Sequence edits in a minibinder against 2'-deoxynucleoside 5'-phosphate N-hydrolase 1

The target is 2'-deoxynucleoside 5'-phosphate N-hydrolase 1 from Macrostomum lignano.

Target sequence, possibly one domain of the protein: MYLFDFRNSKITARTTDRLRNYMASATGTNKIYFAAAVSATIQHLEAGKGGVRPEKDMWRTELYEHIKTKGEVTNPDLWDDVLKKASEGDNKPNDVYTYSVTDGVLKSSHVVAEVSRLSHGVGMEIGMAIANGIPVLCLYRAFNSDDFAPPDNLSRMIRGAPVTVVEYGSVREAKEAIDRFFDNKK

Starting minibinder sequence: SDMTPEESDALMRELIAGARAGIRRSPDGKIPPEIVADFLAVAEEYGKNPALVQRLRDVLANQ

Folding the sequences together gives this model.
Amino acid sequence: MYLFDFRNSKITARTTDRLRNYMASATGTNKIYFAAAVSATIQHLEAGKGGVRPEKDMWRTELYEHIKTKGEVTNPDLWDDVLKKASEGDNKPNDVYTYSVTDGVLKSSHVVAEVSRLSHGVGMEIGMAIANGIPVLCLYRAFNSDDFAPPDNLSRMIRGAPVTVVEYGSVREAKEAIDRFFDNKK
Amino acid sequence: SDMTPEESDALMRELIAGARAGIRRSPDGKIPPEIVADFLAVAEEYGKNPALVQRLRDVLANQ
Repeated sequence: MYLFDFRNSKITARTTDRLRNYMASATGTNKIYFAAAVSATIQHLEAGKGGVRPEKDMWRTELYEHIKTKGEVTNPDLWDDVLKKASEGDNKPNDVYTYSVTDGVLKSSHVVAEVSRLSHGVGMEIGMAIANGIPVLCLYRAFNSDDFAPPDNLSRMIRGAPVTVVEYGSVREAKEAIDRFFDNKK
Repeated sequence: SDMTPEESDALMRELIAGARAGIRRSPDGKIPPEIVADFLAVAEEYGKNPALVQRLRDVLANQ
């Protein structure tokens, strides 16, 4: 952002510096935190239950890859990465908070949250984003399918929060919501 | 102003893009009032294309 550095201005230097800093913060490369329920899925797999399994949750991989076209992902939510870290003992509670909030959400310009399944962690991440002025897109799956776990009821706190909530009937619709969320024209 | 029309148009387009991005990043979908005043002050001084200046005003007003 160089538009103010070489112009004589009848407006104050404070005005131009403040605007330049604001615009640089707003128009930088997107840093995107993808929030999704991991602990509930791990518990389901450990219990040996049928239904949603990592290989059946390929739609999250499609969403993650689509989000990557919009910017740099600060917390990739791929099942294999999370399971690998847990198996190596790297997933201590304090480290999880630091990774997710301090180094994840709070260093991001945007949050995309998949909220179809109940997760205390996702709720905390959304709350921290709101408190720090970070825009949030919440994606809620509005259908049942043999290929997905049934969605939980979406909390009225999330529906009423200052976030964008989109109910999607397909992966295509979720990708379109992501496109709109990152579209600079609106 | 000593800015060329082409330079003015480029500046106005940067301001429009910045205002839209700021609305997307704000916690309440709104740009802080002092920043809105900054956008308008720069557009008043350097804006040479009335259509681009009005587009910026529309973006700032529709938050």

All structures and outcomes are computed rather than measured, with each effect obtained by comparing predicted interfaces.

The first variant places Y46→F in the second helix of the starting design, which serves as the template until a variant outranks it. The template has no reliable pose on the target, so Y46 has no assignable contacts. Predicted binding is about equivalent to the template's. Removing the hydroxyl while keeping the ring leaves the pose unresolved.

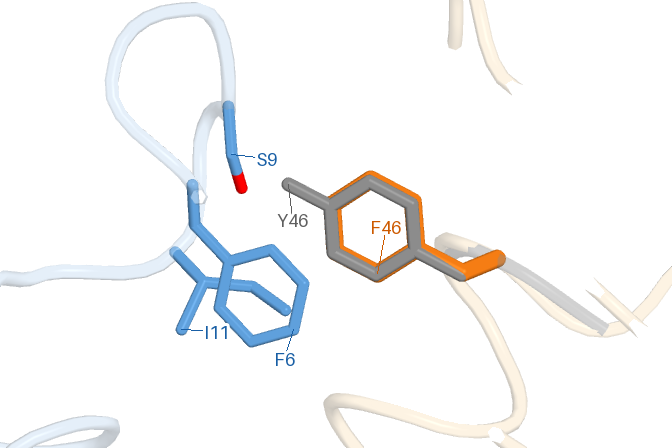
Y46→F near target F6, S9 and I11, with the old side chain gray, the new one orange and target residues blue. Throughout, dashed lines are the polar contacts of just the one model drawn; the text follows the consensus of the predictions, so the two can differ.

L11→M exchanges a branched side chain in the binder's first helix, with no known partner, for a flexible one. Predicted affinity is essentially unaltered. The binder's placement remains uncertain.

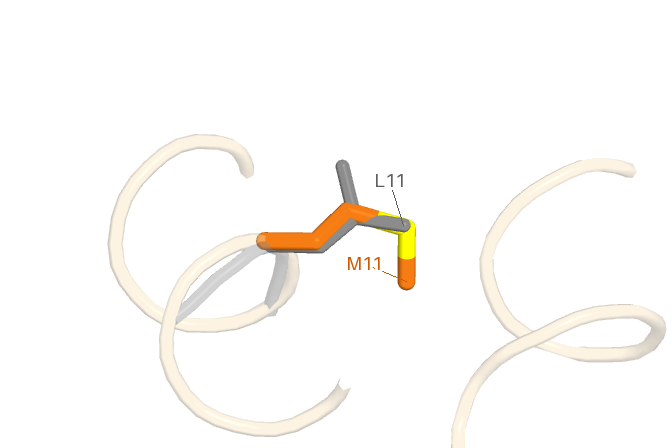
L11→M, with no target residue close enough to draw.

P27→K replaces a rigid loop proline, also without assigned contacts, with a positively charged residue. The binder is predicted to hold the target about as firmly as before. No dependable interface emerges.

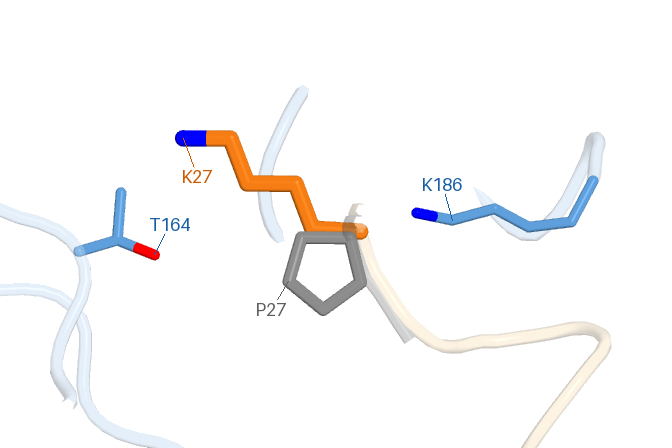
P27→K with target T164 and K186.

A21→S in the first helix and I31→S in the loop make two nonpolar binder positions polar; neither has defined contacts. With both introduced, predicted affinity falls. There is still no pose to explain the loss, although serine may weaken the helix or the binder's own packing.

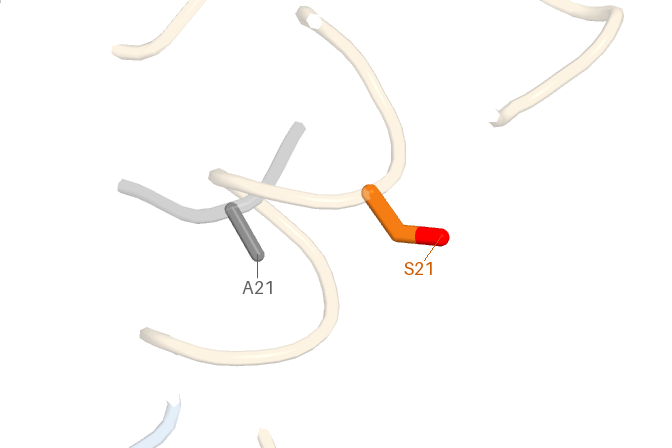
A21→S, with no target residue in drawing range.

E14→D shortens an acidic side chain in the first helix, and E45→Q neutralizes one in the second. Neither glutamate has an identifiable partner. The pair is expected to make binding neither stronger nor weaker, and the complex stays ill defined.

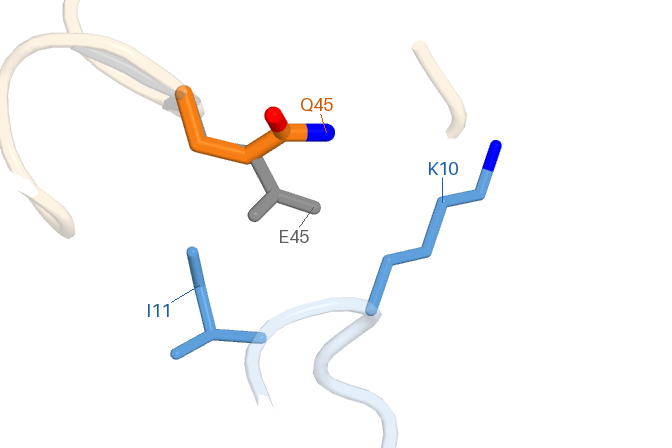
E45→Q with target K10 and I11.

A41→E adds an acid to the second helix and E45→D shortens one a turn away, again at positions with unknown contacts. Against the template, computed binding is roughly equivalent. Rearranging charge here does not settle the pose.

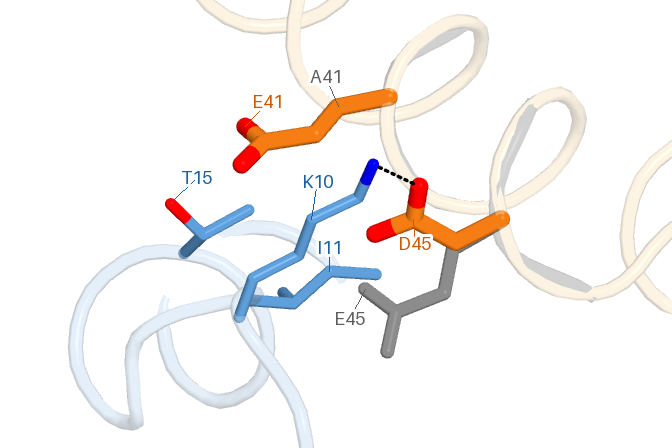
E45→D and A41→E with target K10, I11 and T15.

R24→Q and R25→E replace two arginines, their partners undetermined, at the end of the binder's first helix. Predicted affinity remains in the same class. Because neither design docks reliably, this says little about the value of those charges in a formed interface.

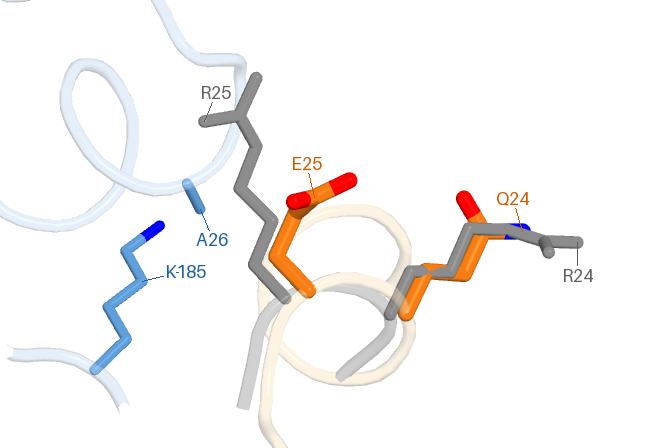
R25→E and R24→Q with target A26 and K185.

E34→V and Y46→M replace an acid and an aromatic residue, both without assigned contacts, at opposite ends of the second helix. The binder is predicted to hold the target far more firmly, and this variant becomes the template. A defined pose appears, with binder V34 against target R18 and binder M46 against target F6. Valine plausibly suits the nonpolar stem of the arginine, while flexible methionine may fit beside F6 in a way that tyrosine and phenylalanine do not. Neither edit is tested alone, so the gain belongs to the pair.

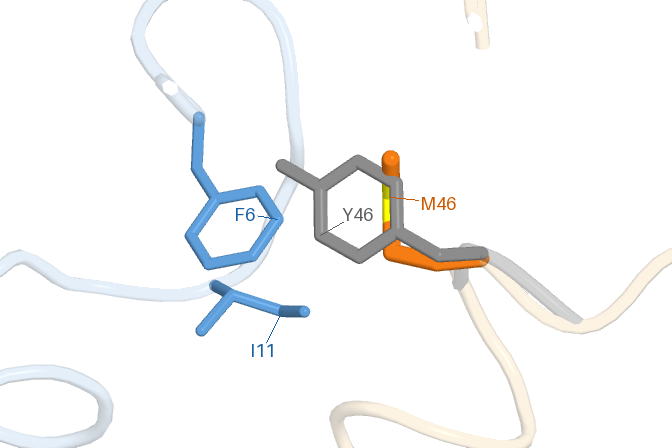
Y46→M with target F6 and I11.

The next variant combines E14→Q and A41→E. Binder E14 rests on target Y2 and hydrogen-bonds to its backbone, while binder A41 only grazes target I11. Modelled affinity holds about steady. Q14 keeps only faint contact with target M1, Y2 and M23, and E41 forms a hydrogen bond to target T15. The new bond may offset the lost one, and the template is retained.

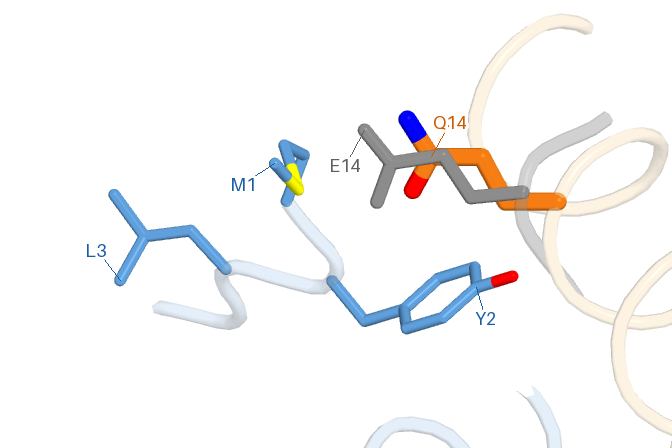
E14→Q with target M1, Y2 and L3.

D38→F alters a second-helix residue that lies against target T15 and L19 and forms a salt bridge with target R18. The edit is expected to weaken binding. Phenylalanine touches all three residues but cannot pair with the charge, and binder V34 and I35 also lose contact with R18. The aspartate may therefore hold this arginine where its neighbors can pack against it.

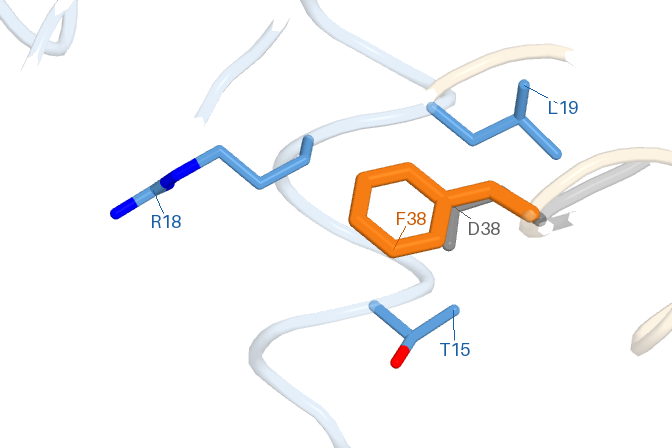
D38→F with target T15, R18 and L19.

I35→F enlarges a second-helix side chain seated among target R18, Y22 and G133. Predicted binding is far weaker than the template's. The binder can no longer be placed reliably, which suggests that the site fits isoleucine but has no room for a rigid ring.

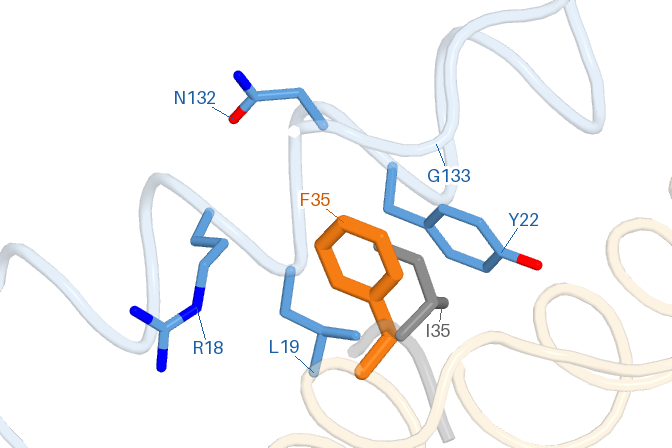
I35→F with target R18, L19, Y22, N132 and G133.

G18→V in the binder's first helix is paired with I31→V in its loop. G18 just reaches target M23, and I31 leans on target Y22. Predicted affinity improves, and both edits enter the template. Binder V18 now sits against target Y22 and M23, whereas V31 only brushes Y22. Elsewhere, binder E14 gains contact with target M23 but loses its hydrogen bond to target Y2, and binder P32 and F39 part from target Y22 and M23, respectively. V18 may cover hydrophobic surface that glycine leaves open, though the two edits cannot be separated.

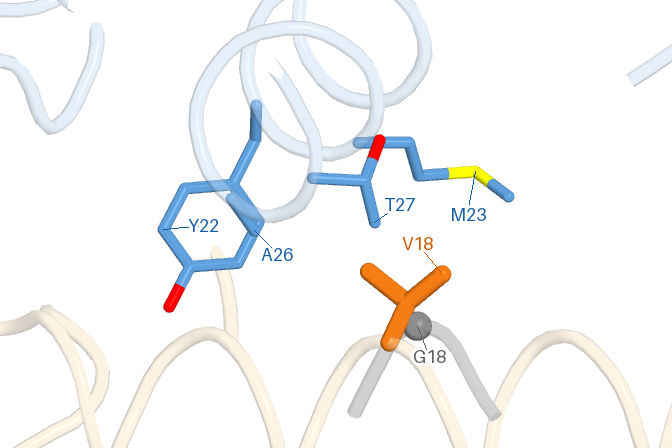
G18→V with target Y22, M23, A26 and T27.

V34→I adds one carbon to the second-helix valine that rests on target R18. The binder is predicted to hold the target less firmly. Isoleucine meets the same arginine, so the contacts do not explain the loss; space may be limited.

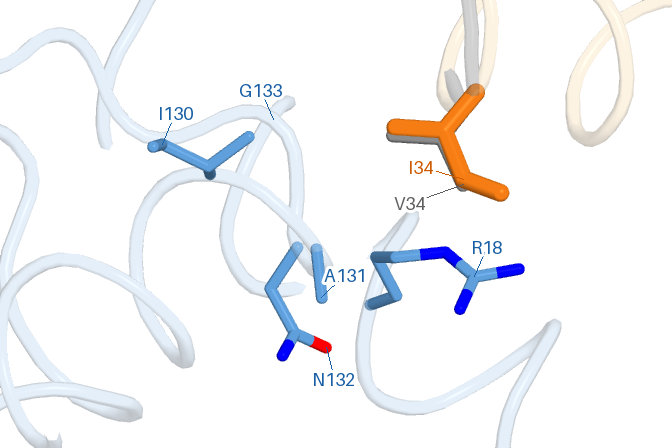
V34→I with target R18, I130, A131, N132 and G133.

R24→W and V42→K alter both helices. Binder R24 has marginal contact with target N184, and binder V42 lies against target I11. Computed affinity falls sharply, and the defined pose is lost. Placing lysine's charge in a hydrophobic contact is a likely cause, although the bulky tryptophan may contribute.

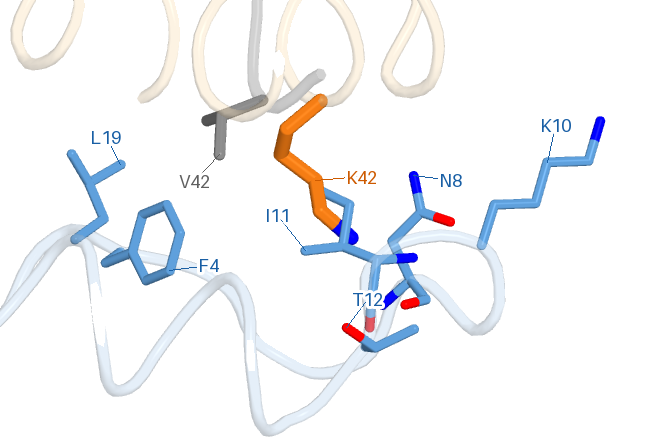
V42→K overlaid on the template's pose, with target F4, N8, K10, I11, T12 and L19.

L11→Q and V18→E put polar side chains into the first helix. Binder L11 has no persistent target contact, while V18 covers target Y22 and M23. The pair is expected to make binding much weaker. No reliable pose remains, possibly because burying a carboxylate on that nonpolar patch is costly. Losing the leucine could also disturb the binder's packing.

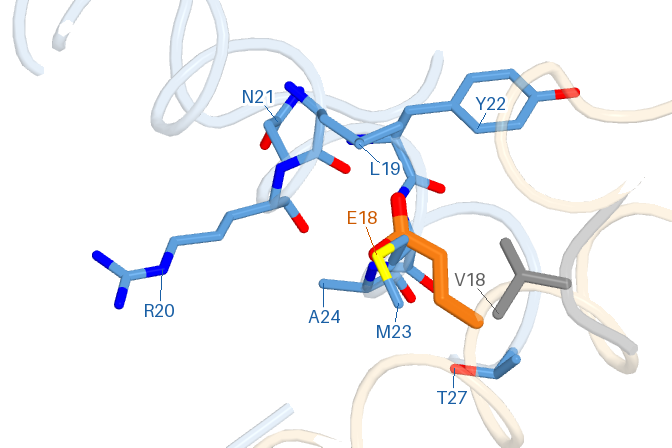
V18→E overlaid on the template's pose, with target residues including L19, Y22, M23 and T27.

R25→K keeps the positive charge at the end of the first helix. Binder R25 contacts target A26 and hydrogen-bonds to target N30 and the backbone of target G28. Predicted binding is stronger than the template's, and the edit is carried forward. Lysine retains these interactions and adds a hydrogen bond to the backbone of target S25. Its compact amino group may fit the clustered acceptors better than arginine's broad, flat tip.

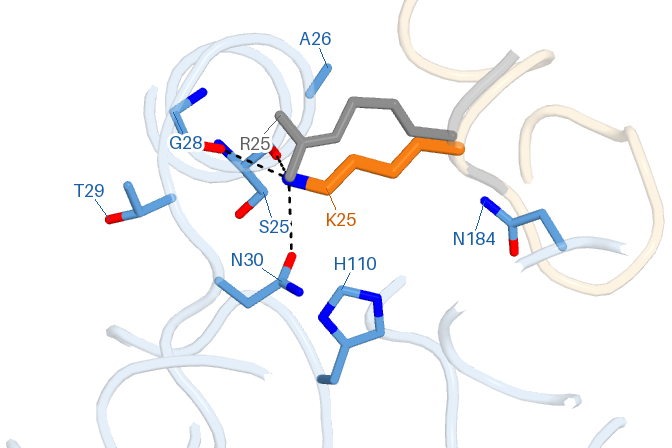
R25→K with target residues including S25, A26, G28 and N30.

R20→E reverses a charge in the first helix, and S26→A removes a hydroxyl from the loop. Neither binder residue touches the target consistently. Predicted affinity is essentially unaltered, and the template stands. Binder E20 still lacks a steady partner and binder A26 only skims target K185, so both positions appear peripheral.

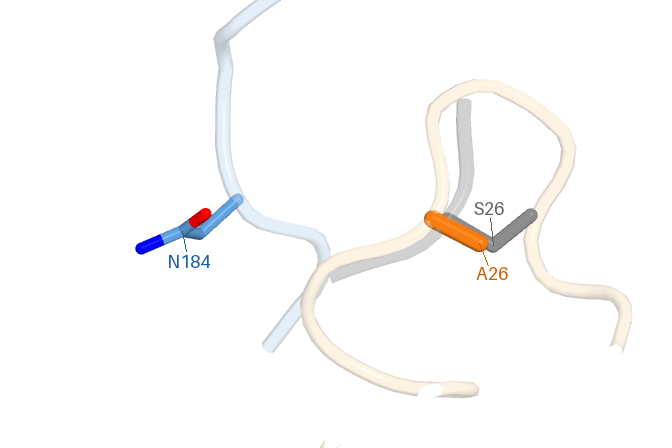
S26→A with target N184.

The best design carries G18→V, R25→K, I31→V, E34→V and Y46→M. It has a confidently modelled interface and is predicted to bind far better than the starting design.

Final sequence: SDMTPEESDALMRELIAVARAGIRKSPDGKVPPVIVADFLAVAEEMGKNPALVQRLRDVLANQ

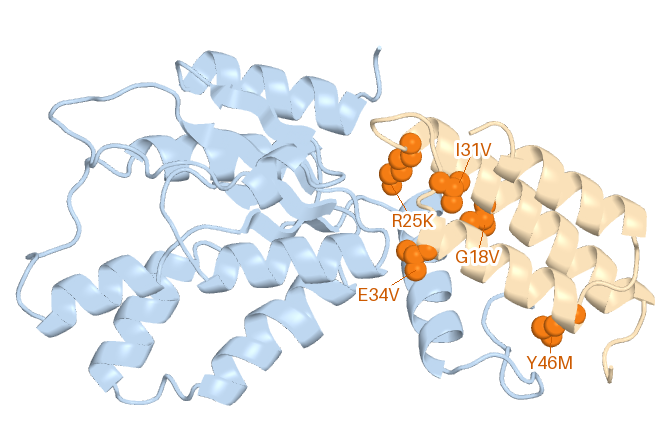
The final complex, with the target pale blue, the binder pale orange and side chains that differ from the start as orange spheres.

The predictions favor a binder that lays two largely nonpolar helical faces on this target. On the second helix, V34 meets target R18, I35 meets target R18, Y22 and G133, and F39 meets target L19 and Y22. Further along, binder V42 and M46 cover target F6 and I11, with binder E45 against target K10 and I11. On the first helix, V18 covers target Y22 and M23, and A21 meets target A26. In the final model, binder E7, A10 and L11 gather around target Y2, with L11 also reaching target L3 and F6. In the binder's loop, P27 rests on target P135 and F181, and P32 on target G133.

The favored side chains are modest aliphatic ones at binder positions 18, 34, 35 and 42 and a flexible hydrophobic one at 46, although the evidence for 18, 42 and 46 comes from paired edits. Two polar anchors complete the interface: an aspartate at 38 to pair with target R18, and a lysine at 25 to bond with target S25, G28 and N30. The predictions disfavor aromatic rings at binder positions 35 and 38, extra bulk at 34 and, less certainly, charges at 18 and 42.